Side-chain replacements in a minibinder against a YkuD domain-containing protein

The target was a YkuD domain-containing protein from Pseudomonadota.

Target sequence: MMRNWFWAVILCVLPISTQAFDFQSFKKSRKVVVHADRAELCFTDTQDCHPVLLGKTTPKGKFDLTIYATDKAGYGGDVIGFKQENDFLFALHRVWTLKPEEHRLERIASARVSDRIMTNGCINVENAVYDKLKQYFVLEVI

Starting binder sequence: MSQRELLKAYLREAIPVLREYAKENGYSEEELEKGIIQLVEDFKSILKKFQEDGLSKRDFRYKQ

In silico complex, binder last:
Amino acid sequence: MMRNWFWAVILCVLPISTQAFDFQSFKKSRKVVVHADRAELCFTDTQDCHPVLLGKTTPKGKFDLTIYATDKAGYGGDVIGFKQENDFLFALHRVWTLKPEEHRLERIASARVSDRIMTNGCINVENAVYDKLKQYFVLEVI
Amino acid sequence: MSQRELLKAYLREAIPVLREYAKENGYSEEELEKGIIQLVEDFKSILKKFQEDGLSKRDFRYKQ
Repeated sequence: MMRNWFWAVILCVLPISTQAFDFQSFKKSRKVVVHADRAELCFTDTQDCHPVLLGKTTPKGKFDLTIYATDKAGYGGDVIGFKQENDFLFALHRVWTLKPEEHRLERIASARVSDRIMTNGCINVENAVYDKLKQYFVLEVI
Repeated sequence: MSQRELLKAYLREAIPVLREYAKENGYSEEELEKGIIQLVEDFKSILKKFQEDGLSKRDFRYKQ
């Protein structure tokens, strides 16, 4: 007893796309938000939030992220730049270690927001947060 | 470390993310290849923008 299955097929639910890869939507899918008033960085895809160090001069706005190598001491070899101002680069970077008297390692671990608002404008993050940031492409500072 | 070596390290982190995004959104392998090209070009474009505004061969200064 042979059955012919002329039931075609699956209408493919997914459209056949003729458009180029939507790179801007990809970038926006890997966005981080920094809440300047809370000194806090949130990964928008996972809703994970982490304390950061930042300053009153940390720029607000939307920025592209890129990694930049540096041999300057205290940064651990690279930074994630987001805004240039003349020859200065605002960046996210590992907790800066060159002035231990500022107690930055203690400050970033503090639950008090006021203890974390103390930089000259860059955003200091814990090492594990920095490593994760390498997979993110857009920053918004609000 | 050279910017070329930094690009390689960056792509090691970013390409798996882009590949997962392409899979989740139903992009073909050809479309993914275009996305990887755009990722490289975006990285280069952002770096060029920063260096052009610097006006010199000096390394950037940071507001740590």

All structures and binding effects described here were computed, and none was measured.

1. The first replacement, made in the starting design, was L39K. Leu39, in the binder's second helix, lay against target Phe23. The variant was predicted to bind more weakly and was dropped. Lys39 reached target Phe23 and Phe137, but binder Tyr10 lost Phe137 and binder Asp42 made less contact with the target. A charged group was probably a poor fit between these aromatic rings.

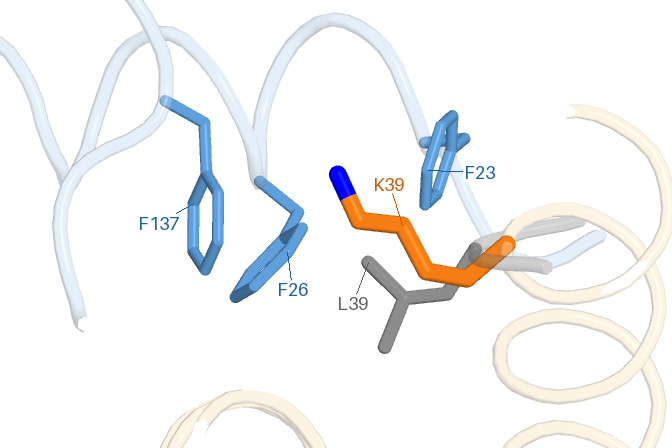
L39K with target Phe23, Phe26 and Phe137, showing the old side chain in gray, the new one in orange and target residues in blue. The close-ups each come from a single predicted structure, whose polar contacts are dashed; the text goes by what most predictions agree on, which may be fewer bonds.

2. L55A and K57P changed two residues in the binder's C-terminal loop, neither in steady contact with the target. Predicted binding was essentially unchanged, and the starting design remained the baseline. Pro57 met target Tyr68 and Ala55 grazed target Gln84 and Asp87, while binder Gln64 lost its hydrogen bonds to target Tyr75 and Asn120. These changes may have offset each other.

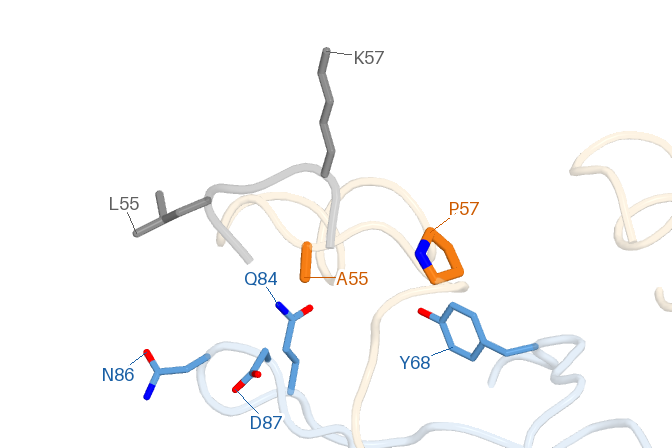
L55A and K57P near target Tyr68, Gln84 and Asp87, with the old binder superimposed on the new pose.

3. M1F replaced the binder's first residue, which only brushed target Ala69. Computed binding stayed about level, and the replacement was not kept. Phe1 rested more fully on Ala69, while the salt bridge between binder Arg61 and target Asp87 disappeared. Extra contact at a presumably mobile chain end seemed to be worth little.

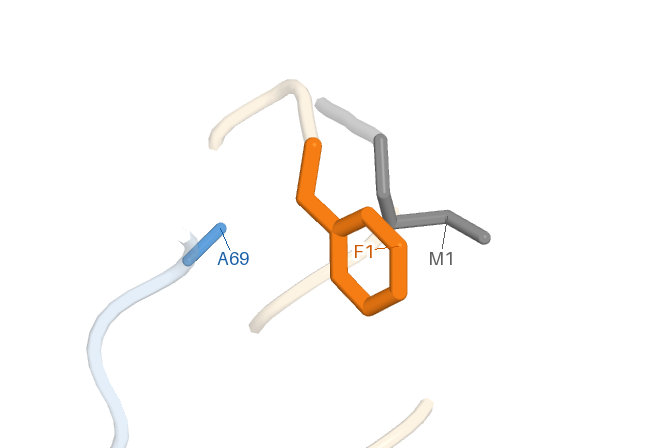
M1F beside target Ala69.

4. Y21V was combined with L39D. Tyr21, in the binder's first helix, touched target Phe21, Phe26 and Ser29, and Leu39 touched target Phe23. The pair was predicted to bind far more weakly and was discarded. No reliable pose emerged, so new contacts could not be assigned. Removing a large ring and placing a charge beside the target's phenylalanines could each have been costly.

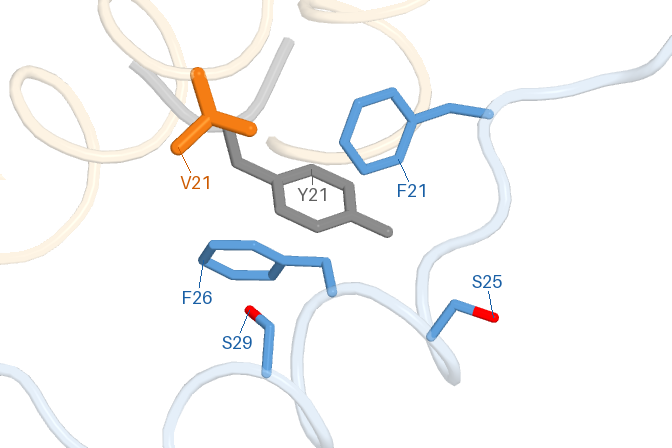
Y21V near target Phe21, Phe26 and Ser29, with the variant superimposed on the earlier design's pose.

5. The next step made L18R and D59N. Leu18, in the first helix, sat against target Phe21 and Phe26, whereas loop residue Asp59 had no lasting contact. Computed binding went down sharply, so the baseline stood. The variant could not be placed on the target with confidence. Forcing arginine's charge into an aromatic patch was the likelier cause, although neither replacement was tested alone.

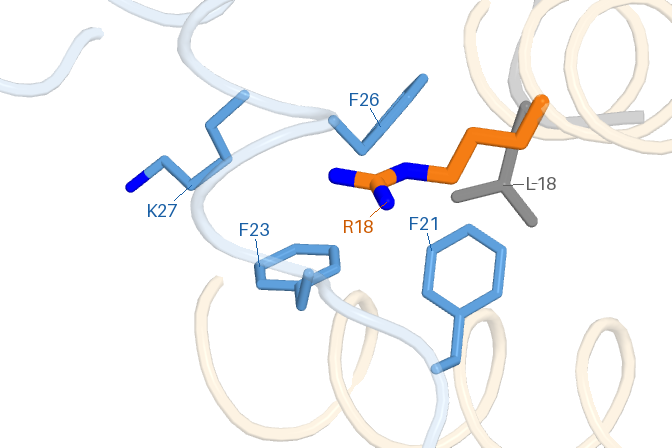
L18R near target Phe21, Phe23 and Phe26, with the variant superimposed on the earlier design's pose.

6. Q64E altered the binder's last residue. Gln64 touched target Tyr75 and Trp96, hydrogen-bonded to Tyr75 and formed a backbone hydrogen bond with target Asn120. The replacement was expected to make little difference and was set aside. Glu64 retained the Tyr75 and Trp96 interactions, and its backbone bonded to target Arg104 instead of Asn120. The similar shapes of glutamine and glutamate probably explained the tolerance.

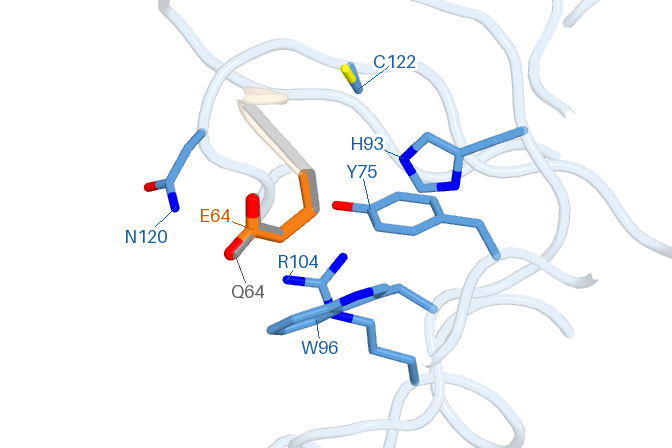
Q64E with target Tyr75, Trp96, Arg104 and Asn120.

7. E31R reversed a charge early in the second helix, where Glu31 made only glancing contact with target Gln19 and Phe21. Predicted binding was much weaker, and arginine was not retained. Arg31 lay against Gln19 and hydrogen-bonded to the backbone of target Ala20, while binder Tyr27 lost its bond to the backbone of target Asp22. The long, positive side chain may have disturbed this target loop, but the contacts did not explain so large a drop.

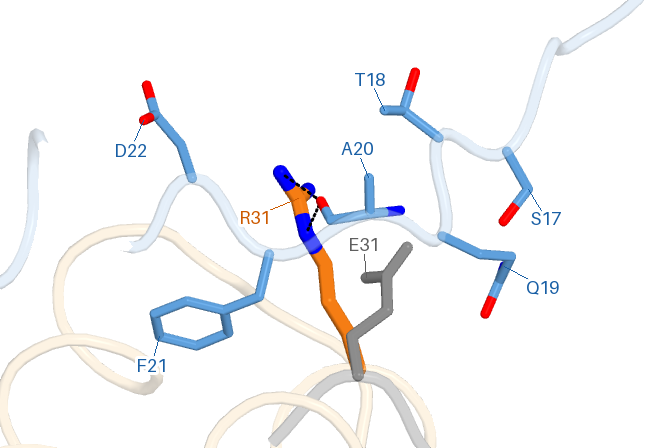
E31R with target Gln19, Ala20, Phe21 and Asp22.

8. Q38V and F50V both fell in the second helix. Gln38 touched target Phe23, while Phe50 contacted target Thr66, Gln84 and Leu89 and bonded to Gln84 through its backbone. Together the replacements were expected to hurt, and they were not carried forward. Val38 still reached Phe23, but Val50 lost the phenylalanine's contacts and merely skimmed target Tyr68. Valine was probably too short at position 50, though its low helix propensity could have mattered at either site.

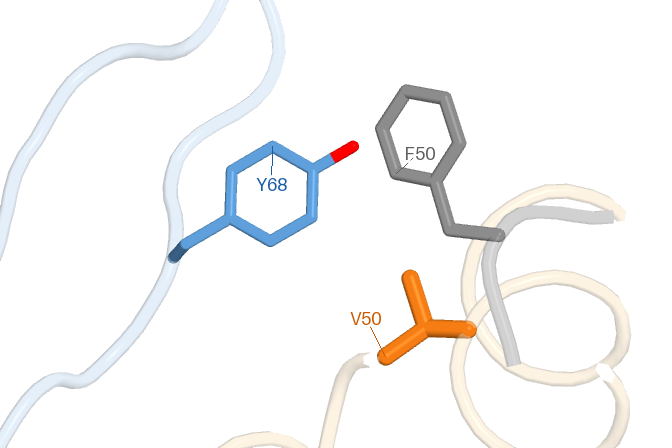
F50V near target Tyr68, with the old binder superimposed on the new pose.

9. E31L was paired with F60L. Glu31 lightly touched target Gln19 and Phe21, and Phe60, in the C-terminal loop, rested on target Tyr68, Gln84 and Leu89. The variant was predicted to bind about as tightly as the baseline, which was kept. Leu31 stayed at the margin, and Leu60 preserved the phenylalanine's partners while adding target Asp87. This suggested that position 60 did not need a ring, and that losing the negative charge at position 31 was not the whole problem in step 7.

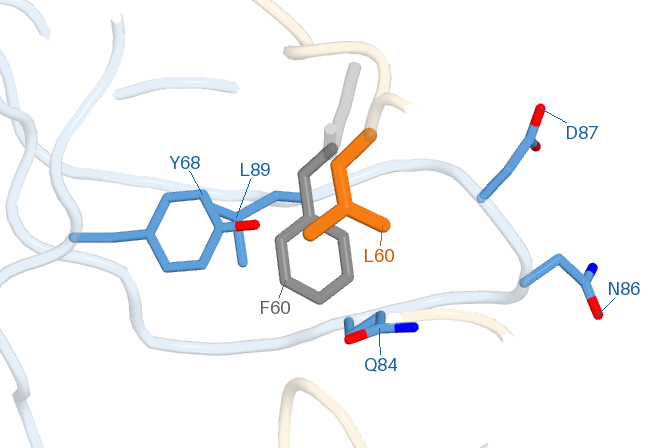
F60L with target Tyr68, Gln84, Asp87 and Leu89.

10. V17A and Y62W came next. Val17, in the first helix, contacted target Phe26, Arg30 and Gln135, and loop residue Tyr62 lay among target Thr70, Lys72, Tyr75, Val79 and Leu89. Computed binding hardly moved, and neither replacement was adopted. Ala17 kept Phe26 and Gln135 and bonded to Arg30 through its backbone, while Trp62 additionally reached target Tyr68 and Ala91. Binder Leu6 and Ala14 lost target Tyr68 and Phe137, respectively, so losses along the first helix may have cancelled any benefit from the larger ring.

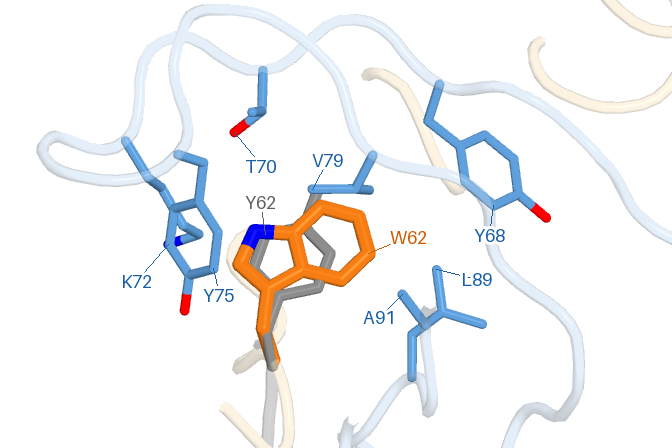
Y62W with target Tyr68, Thr70, Lys72, Tyr75, Val79, Leu89 and Ala91.

11. This step combined E13H and Q51L. Glu13, in the first helix, lay against target Lys134, and Gln51, in the second, grazed target Gln84. Predicted binding was weaker, leaving the baseline in place. His13 touched Lys134 and target Ile67, and Leu51 had no steady partner. Binder Leu6 and Leu47 both lost target Tyr68, and binder Ile46 lost target Thr66. A looser fit along this target strand, or the loss of a negative charge near Lys134, may have been responsible.

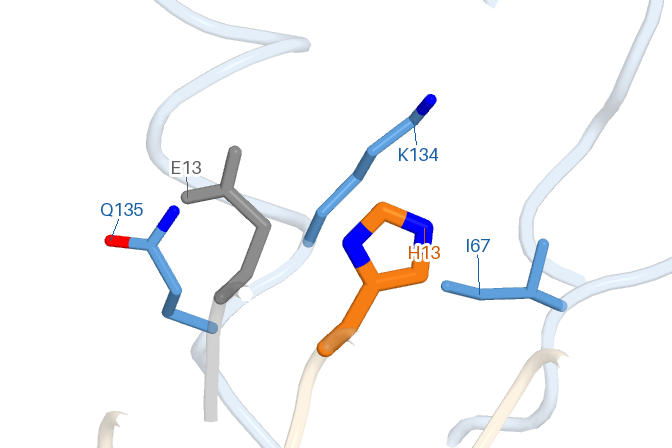
E13H with target Ile67, Lys134 and Gln135.

12. Y21L was made together with F43S. Tyr21 contacted target Phe21, Phe26 and Ser29, while Phe43, in the second helix, made slight contact with target Thr66. The variant was predicted to bind much more weakly and was abandoned. Its position on the target was too uncertain to describe. As in step 4, the Tyr21 ring had been removed, which suggested that it mattered. A second replacement was present both times, however, and serine might have weakened the binder's own helix.

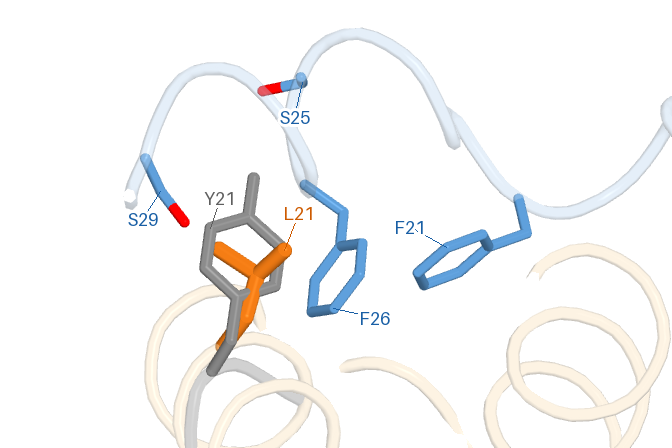
Y21L near target Phe21, Phe26 and Ser29.

13. F43Q and F50R replaced two phenylalanines in the second helix. Phe43 brushed target Thr66, and Phe50 touched target Thr66, Gln84 and Leu89. Computed binding went up, and this variant became the baseline. Gln43 hydrogen-bonded to Thr66 and to the backbone of target Leu65. Arg50 bonded to target Tyr68 and to the backbones of target Asp64, Gly81 and Phe82, while lying against Phe82 and Gln84. Long polar side chains apparently suited these strands by reaching groups to which phenylalanine could not hydrogen-bond. The gain could not be divided between the two replacements.

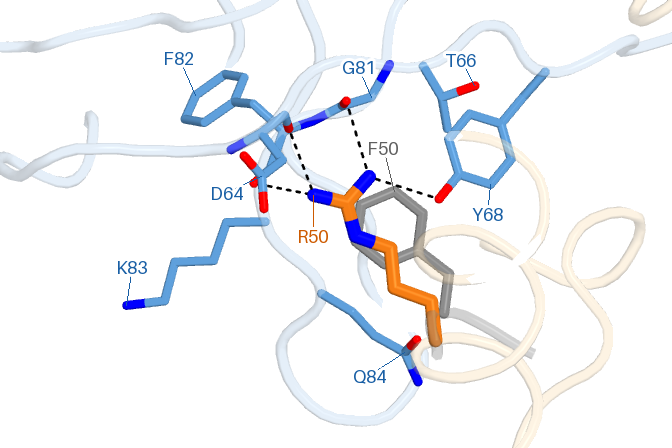
F50R with target Asp64, Tyr68, Gly81, Phe82 and Gln84.

14. Q38R and I46V were introduced into the second helix of the new baseline. Gln38 touched target Phe23, and Ile46 touched target Asp64 and Thr66. The pair was expected to hurt binding and was not kept. Arg38 still met Phe23, but Val46 no longer reached Asp64. Binder Gln43 and Leu47 lost packing against Thr66, and binder Arg50 lost its hydrogen bond to target Tyr68. The shorter valine may have unsettled these neighbors, although an effect of Arg38 could not be excluded.

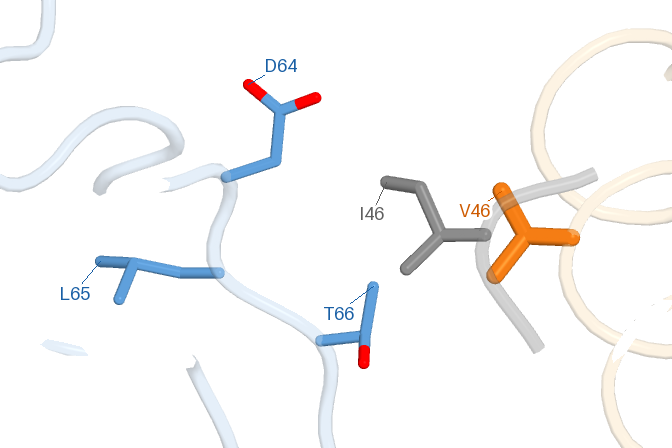
I46V with target Asp64, Leu65 and Thr66.

15. Y62I was a single replacement in the C-terminal loop, where Tyr62 contacted target Thr70, Lys72, Tyr75, Val79 and Leu89. The variant was predicted to bind more tightly and became the baseline. Ile62 kept all these partners except Leu89, and binder Ser56 gained hydrogen bonds to target Asp87. Isoleucine favors an extended backbone and may have helped the loop settle against the target. Together with the neutral result for the tryptophan-containing pair in step 10, this suggested that fit mattered more here than bulk.

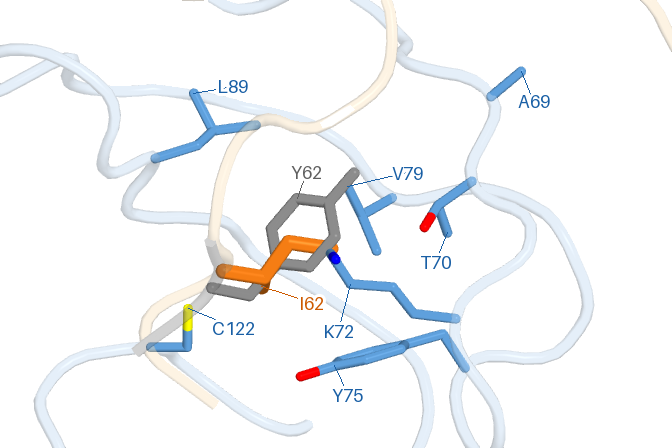
Y62I with target Thr70, Lys72, Tyr75, Val79 and Leu89.

16. Q3I was combined with K63H. In the baseline, Gln3 of the first helix hydrogen-bonded to the backbones of target Ile67 and Ala69. Loop residue Lys63 lay against target Phe88 and Phe90 and formed a backbone bond with target Leu89. Predicted binding was far weaker, and both replacements were dropped. His63 kept the lysine's contacts and added target Tyr75 and Cys122. Ile3 had no stable contact, and binder Leu6 lost target Ile67, Ala69 and Asp78. Losing the glutamine's hydrogen bonds probably loosened the start of the helix, though histidine may also have contributed.

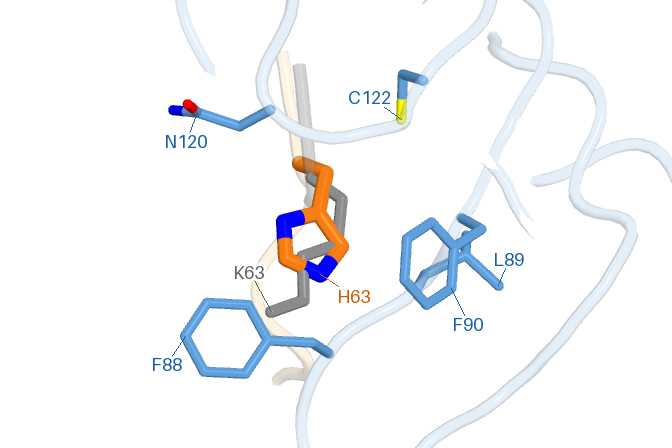
K63H with target Phe88, Leu89, Phe90 and Cys122.

The best design was that of step 15, carrying F43Q, F50R and Y62I. It was predicted to bind far more tightly than the starting design, and its interface was modelled with confidence.

Final binder sequence: MSQRELLKAYLREAIPVLREYAKENGYSEEELEKGIIQLVEDQKSILKKRQEDGLSKRDFRIKQ

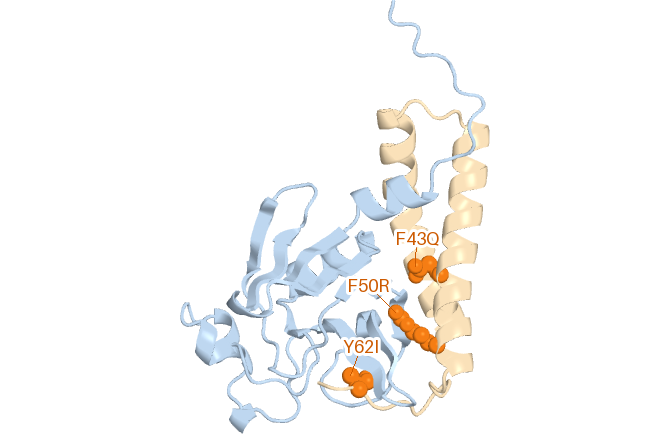
The final complex, with the target in pale blue, the binder in pale orange and the side chains that differ from the start as orange spheres.

Overall, the predictions favored nonpolar cover for target Phe21, Phe23, Phe26 and Phe137, supplied chiefly by binder Tyr10, Leu18, Tyr21 and Leu39. Along the target strands spanning Asp64 to Ala69 and Gly81 to Gln84, they favored side chains able to hydrogen-bond to the backbone: glutamine at binder positions 3 and 43 and arginine at 50, supported by nonpolar Leu6, Ile46 and Leu47. In the C-terminal loop, they favored a branched hydrophobic residue at position 62, facing target Tyr75 and Val79, while the backbones of binder Arg61 and Lys63 paired with target Asp87 and Leu89.

The predictions argued against a charge at binder position 39 and arginine at 31. Less certainly, because the replacements came in pairs, they also disfavored a charge at 18, loss of the ring at 21, a nonpolar residue at 3 and valine at 46 or 50.